Substitutions in a minibinder against ubiquitin-conjugating enzyme E2 6

Target, ubiquitin-conjugating enzyme E2 6: MASKGAIVRLRKEYNALQKEPVPFILTKPLESNILEWHYVITGPKDTVYEGGFYWGKVVFPTDYPFAPPAIQMITPSGRFTPSTRLCLSMSDFHPETWCPGWNVGTILNGLLSFMVEETQTSGSIKTTDEQKKKFAGESLAWNKSNAKFVELFPEL

Starting binder: NFDDLDLEELKEEFQEYFKKFAGNEKEWEEFEEEILDLIEDPEIPEEFREYLARELRRYRRLRNR

The predicted pose of the binder on its target:
Amino acid sequence: MASKGAIVRLRKEYNALQKEPVPFILTKPLESNILEWHYVITGPKDTVYEGGFYWGKVVFPTDYPFAPPAIQMITPSGRFTPSTRLCLSMSDFHPETWCPGWNVGTILNGLLSFMVEETQTSGSIKTTDEQKKKFAGESLAWNKSNAKFVELFPEL
Amino acid sequence: NFDDLDLEELKEEFQEYFKKFAGNEKEWEEFEEEILDLIEDPEIPEEFREYLARELRRYRRLRNR
Repeated sequence: MASKGAIVRLRKEYNALQKEPVPFILTKPLESNILEWHYVITGPKDTVYEGGFYWGKVVFPTDYPFAPPAIQMITPSGRFTPSTRLCLSMSDFHPETWCPGWNVGTILNGLLSFMVEETQTSGSIKTTDEQKKKFAGESLAWNKSNAKFVELFPEL
Repeated sequence: NFDDLDLEELKEEFQEYFKKFAGNEKEWEEFEEEILDLIEDPEIPEEFREYLARELRRYRRLRNR
């Protein structure tokens, strides 16, 4: 159950995103649970992810922003193991490096930056550029085969 | 819109945060930034912003002793 402080902070972040969306990233909280937000990253041009649509989620702790969220990517990308928590400096693997001033926009921009690099962490995998390009081309259809994705992102 | 929040419960929750973070310089600095952001946000109820401002001033004095 979200604390009152977490509700206040996440409502502020939602309002901020409506005014200034994060480029290349669609983000929506679940209506049933403000602690669970879903995102879709559009693969950047001139990367092996170009043309891809990468769906995932950020699950905030009940005492957000004073503890970090869990972050995962659901869509197979060749970069991360699908639906597996990612070990990032802004994720719940590293409470010692978490900064309460970070927000969902900062988190998602950091995830995208990490995705396009070769650095390995817990939750990442090594695949070839051809495998990543194949996943990018298949990603939207893969997402649409999941009813939850279609419900959350009908505009895609 | 925050009109559905129980302000007394919210104040009690934040009082625990003030106590928790007062003893660590890095945690205090990060907490203080969050509190200042809330104080400056006009969408946050004025009564809560005034509460935060009073508690922030009180803890700043206590930490300087």

All structures and binding effects described here are inferred by computation, and none has been measured.

1. What do L10Q and D37P do to the starting design? Result: Predicted binding is much weaker, and the start remains the current lead. Binder Leu10, in the first helix, rests against target Lys4 and Val8, while binder Asp37, in the second, only grazes target Lys12. The variant cannot be placed reliably on the target. Glutamine makes a nonpolar contact polar and proline tends to break helices, so either could be responsible.

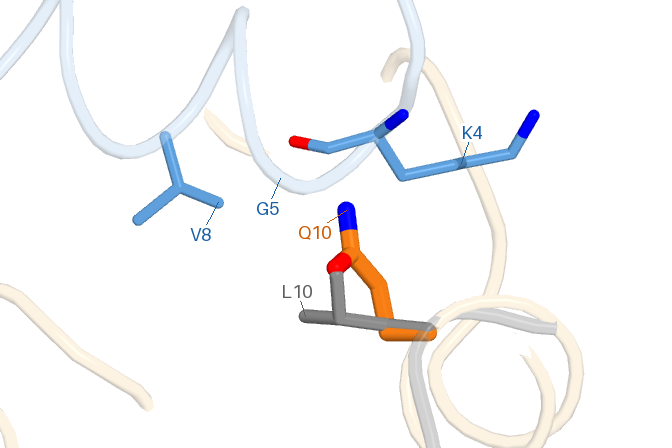
L10Q overlaid on the lead's pose, with the old side chain gray, the new one orange, and target Lys4, Gly5 and Val8 blue. The close-ups each come from a single predicted structure, whose polar contacts are dashed; the description keeps to bonds found in a majority of the models.

2. How does the binder fare with F2L and Y17F? Result: It comes out far behind in the prediction, and both are dropped. In the lead, Phe2 in the opening loop lies against target Val8 and Arg11, and Tyr17 in the first helix meets target Phe66. No dependable complex emerges for the variant. Although both substitutions are conservative, the ring at position 2 or the hydroxyl at position 17 may matter.

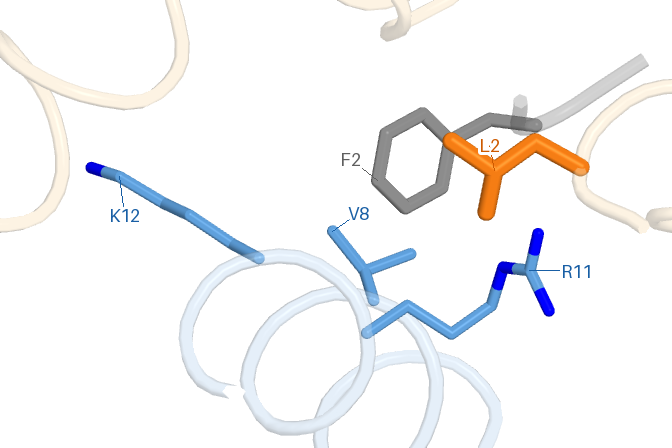
F2L with target Val8, Arg11 and Lys12.

3. What follows from L10V, E13L and D37S? Result: Predicted binding is far weaker, so the lead stands. Binder Glu13, in the first helix, hydrogen-bonds to target Ser3 and the backbone of target Lys4 and Gly5, which a leucine side chain cannot do. Valine also shortens binder Leu10's reach toward target Val8, while binder Asp37 has little contact to lose. With the variant's position uncertain, these are only possible causes.

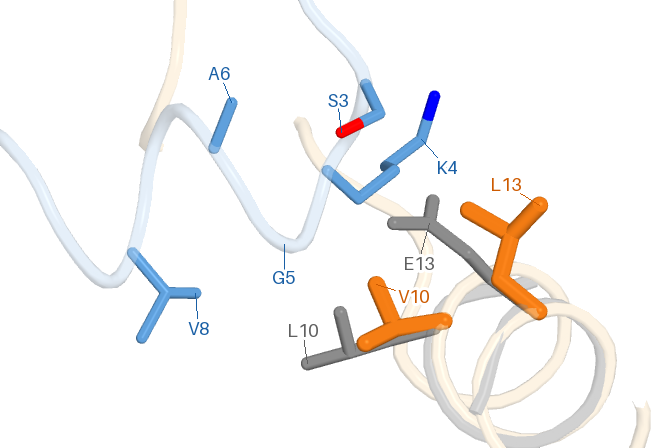
E13L and L10V overlaid on the lead's pose, with target Ser3, Lys4, Gly5, Ala6 and Val8.

4. What if L38V is paired with D41L? Result: The pair falls far behind in the prediction and is discarded. Both original binder residues engage target Lys12, Leu38 by packing from the second helix and Asp41 through a salt bridge from the following loop. Shortening one and removing the other's charge may release that lysine, though the variant has no reliable arrangement to inspect.

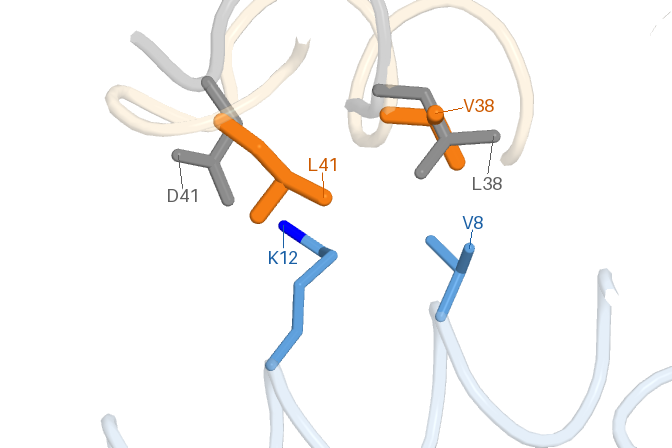
L38V and D41L overlaid on the lead's pose, with target Val8 and Lys12.

5. How do N1E and F21L affect the design? Result: Modelled binding is much weaker, and neither is kept. Binder Asn1 has a backbone hydrogen bond with target Arg11, and binder Phe21, in the first helix, touches target Phe66. The variant finds no clear placement. Losing an aromatic partner for that ring is a plausible cause, but it cannot be separated from the change at the terminus.

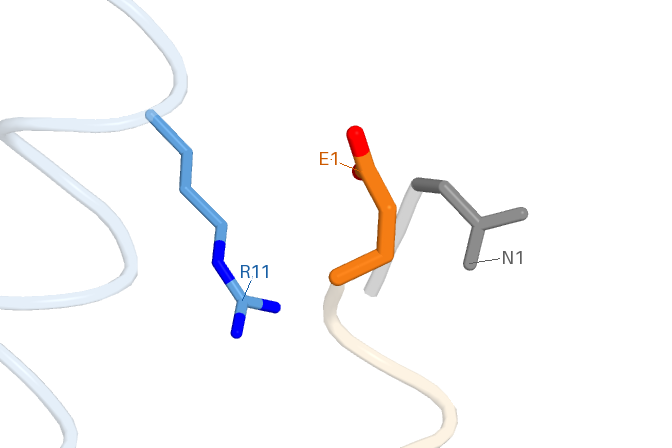
N1E overlaid on the lead's pose, with target Arg11.

6. Where do E30I and E43S leave the binder? Result: Predicted binding is essentially unchanged, and the lead is retained. In the binder's second helix, Ile30 lies against target Pro100 as Glu30 does. Binder Ser43 gives up the loop glutamate's hydrogen bond to target Asn15 and salt bridge to target Lys19, and binder Glu34 loses its packing against target Arg9. These contacts appear dispensable, unless the isoleucine offsets their loss.

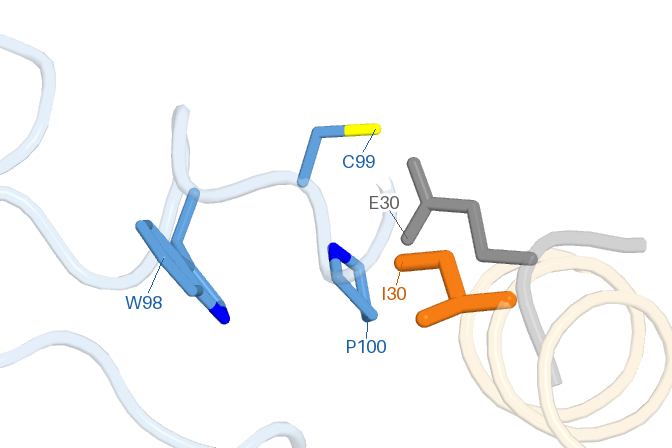
E30I with target Trp98, Cys99 and Pro100.

7. What is the effect of F21R and E34R? Result: This variant comes out far behind in the prediction and is set aside. Binder Glu34, in the second helix, forms a salt bridge with target Arg9 and contacts target Pro65 and Phe66, the ring that binder Phe21 also meets. The variant cannot be positioned with confidence. Its arginines plausibly repel target Arg9 and suit the nonpolar patch poorly.

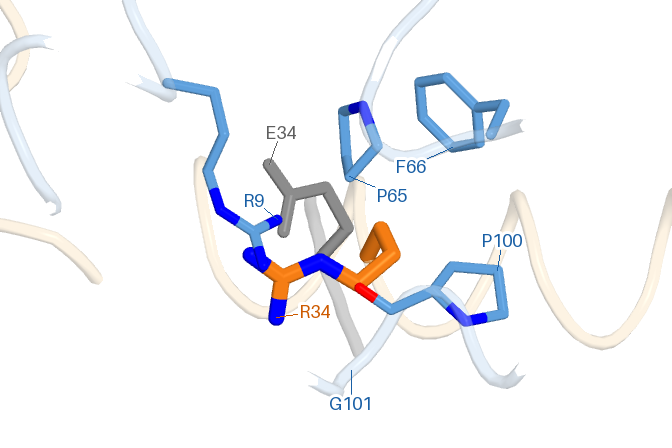
E34R with target Arg9, Pro65, Phe66, Pro100 and Gly101.

8. What happens with F2Y and E30D? Result: Predicted binding is stronger, and this variant becomes the current lead. Binder Tyr2 keeps the phenylalanine's contacts with target Val8 and Arg11, and the shorter binder Asp30 still reaches target Pro100. The loop thus retains its ring and the helix its negative charge. Since the partners are unchanged, the contacts do not explain the gain.

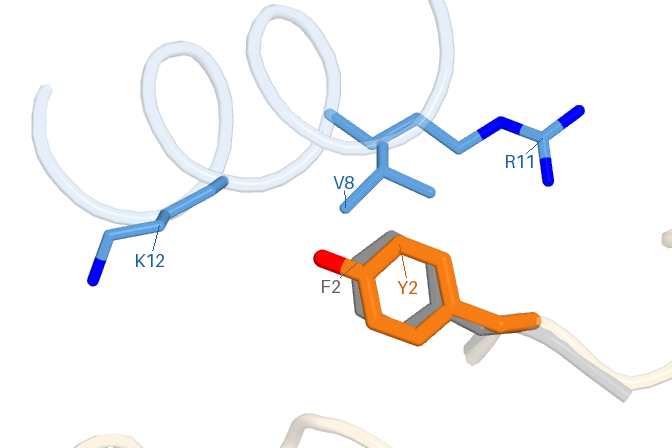
F2Y with target Val8, Arg11 and Lys12.

9. How does this lead respond to E13L and F31A? Result: Computed binding is much weaker, so both are rejected. Leucine removes the carboxylate with which binder Glu13 holds the target backbone at Lys4 and Gly5. Alanine removes the ring of binder Phe31, which meets target Phe66 from the second helix. No trustworthy complex results, possibly because two separate patches lose support together.

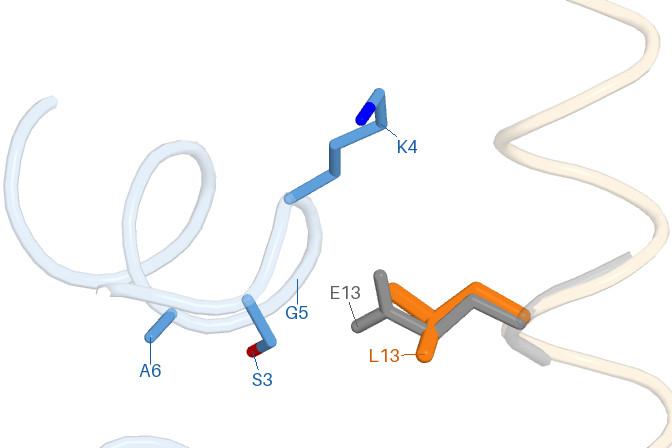
E13L overlaid on the lead's pose, with target Ser3, Lys4, Gly5 and Ala6.

10. What comes of N1D, N24D and F31L? Result: The variant comes out behind in the prediction and is not adopted. Binder Asp1 makes a backbone hydrogen bond with target Arg11, which Asn1 only brushes in this lead. Binder loop position 24 has no lasting contact either way, and Leu31 still meets target Phe66. Binder Glu33 gains a hydrogen bond to the target's Gly101 backbone and binder Asp37 a salt bridge to target Lys12, while binder Leu5 leaves target Ile7. The contacts do not clearly explain the decline.

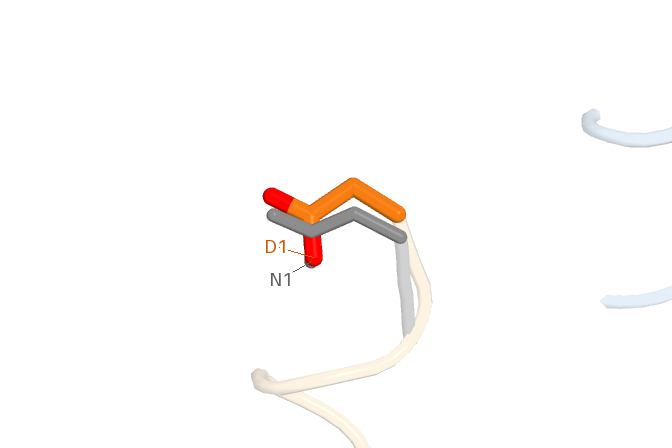
N1D, with no target residue near enough to be drawn.

11. What do L5F, E13R and D41P do together? Result: Predicted binding is far weaker, leaving the lead as it is. Binder Leu5, in the opening loop, touches target Ile7, and phenylalanine adds bulk there. Arginine reverses the charge that binder Glu13 presents to the target backbone, and proline cannot replace binder Asp41's salt bridge with target Lys12. Any of these could explain why the variant lacks a settled position.

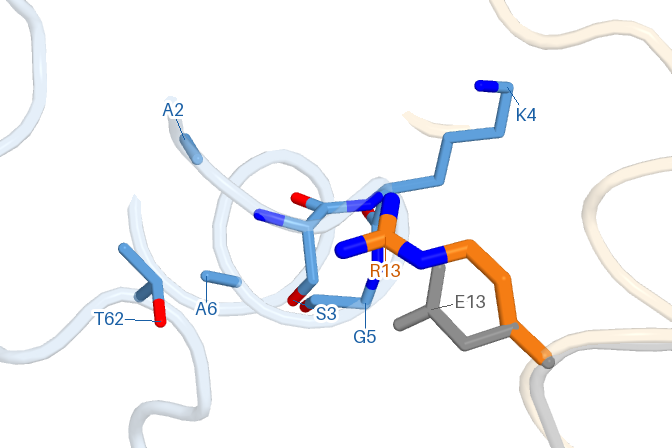
E13R overlaid on the lead's pose, with target Ala2, Ser3, Lys4, Gly5, Ala6 and Thr62.

12. How does L10Q fare alongside E13V? Result: The prediction puts it far behind, and the lead holds. Binder Leu10 and Glu13 sit a helical turn apart, both against target Lys4. The variant puts a polar group at the nonpolar contact and a nonpolar group at the hydrogen-bonding one. That mismatch is a likely cause, although no reliable complex is available to confirm it.

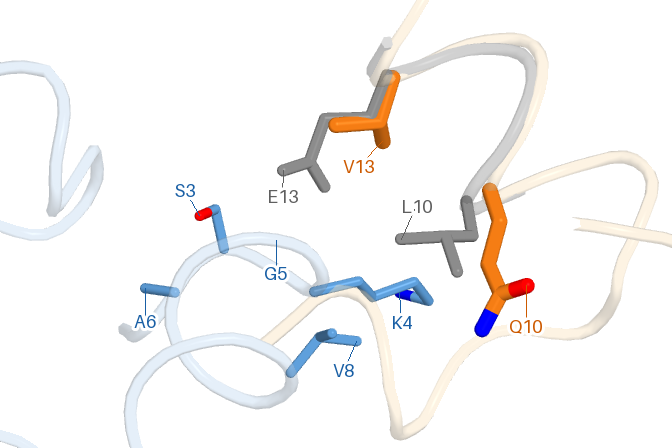
E13V and L10Q overlaid on the lead's pose, with target Ser3, Lys4, Gly5, Ala6 and Val8.

13. What about two tryptophans, D4W and E34W? Result: Binding is predicted to be much weaker, and neither is carried forward. In the lead, Asp4 in the opening loop pairs with target Arg11, and Glu34 with target Arg9. Tryptophan can form neither salt bridge, and its bulk may crowd the interface. Where the variant would sit is unresolved.

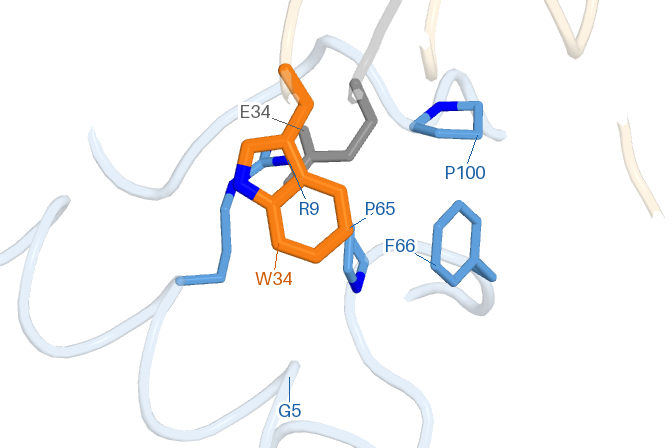
E34W with target Gly5, Arg9, Pro65, Phe66 and Pro100.

14. How do L10I and F31V compare with the lead? Result: They come out far behind in the prediction and are dropped. Binder Leu10 contacts target Lys4 and Val8, and binder Phe31 contacts target Phe66, whereas the variant has no convincing fit. Both replacements are nonpolar but branch close to the backbone, which may alter packing or favor the helices less. Hydrophobicity alone seems insufficient.

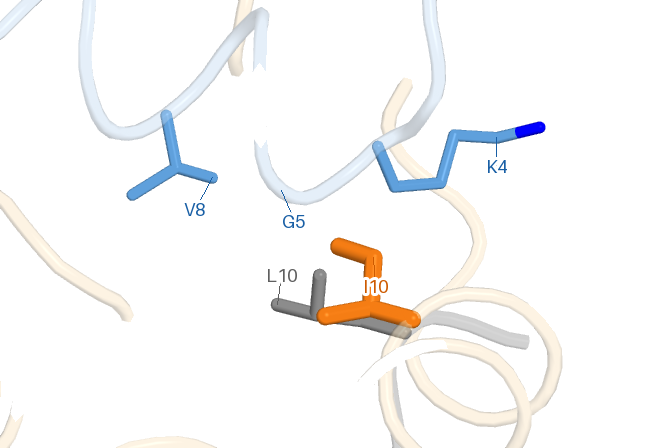
L10I with target Lys4, Gly5 and Val8.

15. What if the opening loop takes Y2R, L5S and D6A? Result: Predicted binding is much weaker, so the loop stays as it is. The lead's Tyr2 covers target Val8 and Arg11, its Leu5 meets target Ile7, and its Asp6 only skims target Lys4. The variant is not reliably placed, perhaps because it sheds nonpolar surface and brings a positive charge near target Arg11.

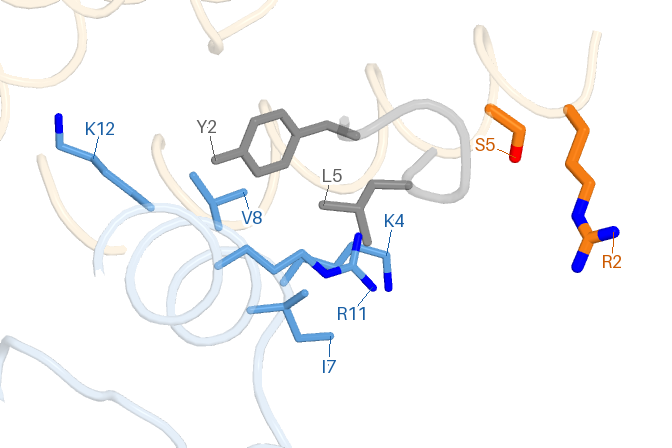
Y2R and L5S overlaid on the lead's pose, with target Lys4, Ile7, Val8, Arg11 and Lys12.

16. What follows from L5I, K11M and F31L? Result: The variant comes out ahead in the prediction and becomes the current lead. Binder Ile5 keeps the leucine's contact with target Ile7 and adds target Lys4. Position 11, in the binder's first helix, has no steady contact before or after, and binder Leu31 stays against target Phe66. Binder Lys26 and Glu33 gain hydrogen bonds to the target backbone at Trp98 and Gly101, respectively. The broader contact may help, but no single substitution can be credited, and F31L also appears in variant 10, which falls behind.

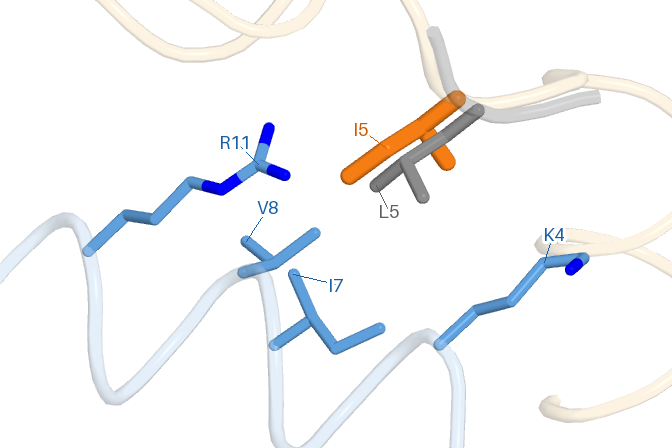
L5I with target Lys4, Ile7, Val8 and Arg11.

17. Where do Y2E and E13H take the design? Result: Modelled binding is far weaker, and the lead is unchanged. Glutamate removes the binder's ring from target Val8 and Arg11, even if its charge could suit the arginine. Histidine can hydrogen-bond, but may not reproduce binder Glu13's hold on the target backbone. The variant's placement is too uncertain to distinguish these explanations.

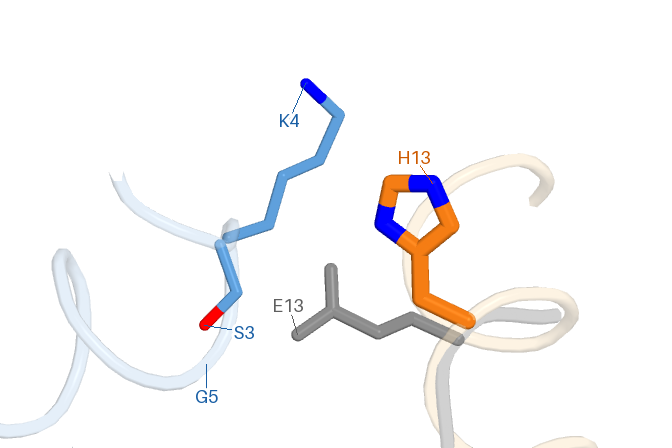
E13H overlaid on the lead's pose, with target Ser3, Lys4 and Gly5.

18. What is the effect of D4Q with L10T? Result: The pair lands far behind in the prediction and is not kept. Glutamine lacks the charge behind binder Asp4's salt bridge with target Arg11. Threonine offers target Lys4 and Val8 less nonpolar surface than binder Leu10 does. Either loss could account for the absence of a well-defined complex.

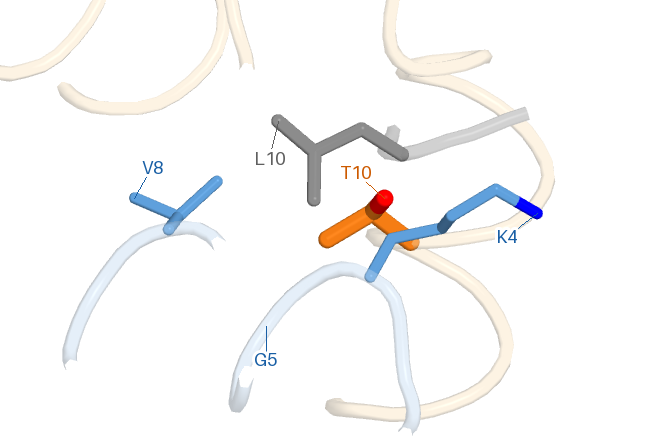
L10T with target Lys4, Gly5 and Val8.

19. How does the binder fare with E27L and I35A? Result: Predicted binding is stronger, and both join the lead. Neither of these second-helix positions has a steady target contact before or after. Elsewhere, binder Ile5 gains contact with target Val8, binder Glu13 loses its hydrogen bond to target Ser3, and binder Phe14 leaves target Gly5. The contacts offer no direct explanation, though the helices may settle differently.

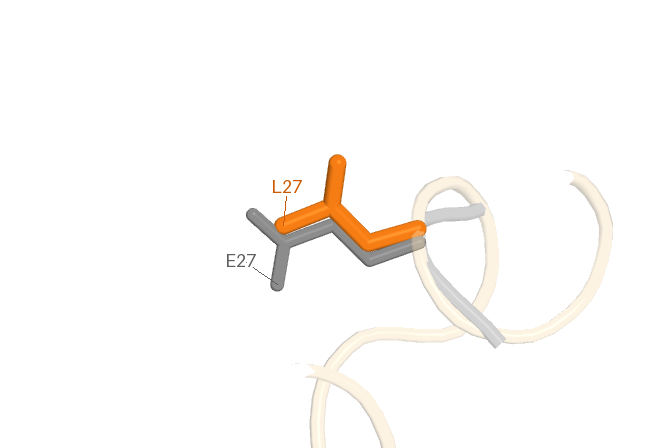
E27L, with no target residue near enough to be drawn.

Variant 19 is the best design overall. It carries F2Y, L5I, K11M, E27L, E30D, F31L and I35A, has a confidently modelled interface, and comes out far ahead of the start in the prediction.

Final binder: NYDDIDLEELMEEFQEYFKKFAGNEKLWEDLEEEALDLIEDPEIPEEFREYLARELRRYRRLRNR

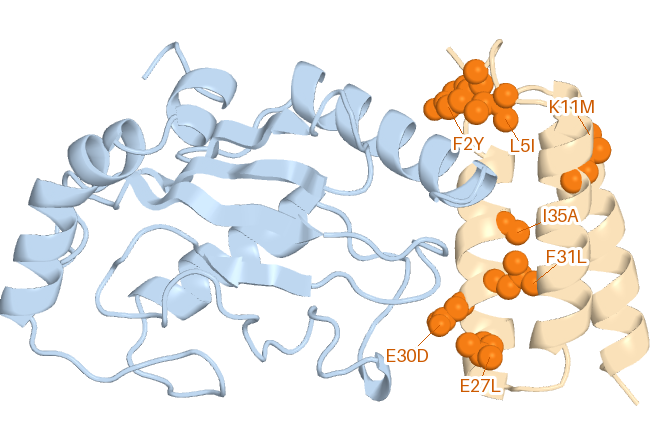
The final complex, with the target pale blue, the binder pale orange and side chains that differ from the start as orange spheres.

What does this target want from a binder? Along the target helix bearing Lys4, Ile7 and Val8, the predictions favor an aromatic ring at binder position 2 and aliphatic side chains such as Ile5 and Leu10. They also favor acidic partners for that helix's positive charges: binder Asp4 for target Arg11, Glu9 for target Lys4, Glu34 for target Arg9, and Asp37 and Asp41 for target Lys12. Binder Glu13 suits the backbone at the start of the same helix, and every variant replacing it falls far behind.

Around target Phe66, the predictions favor an aromatic and nonpolar cluster of binder Phe14, Tyr17, Phe21 and Leu31 or Phe31. Nearby, binder Asp30 rests on target Pro100, while binder Lys26 and Glu33 hydrogen-bond to the target backbone.

Because substitutions always come in groups here, advice on single positions is inferred. The predictions argue against removing or reversing the acids at binder positions 4, 13, 34 and 41, losing the rings at 2 and 21, making 10 polar or beta-branched, and shrinking 31 below leucine.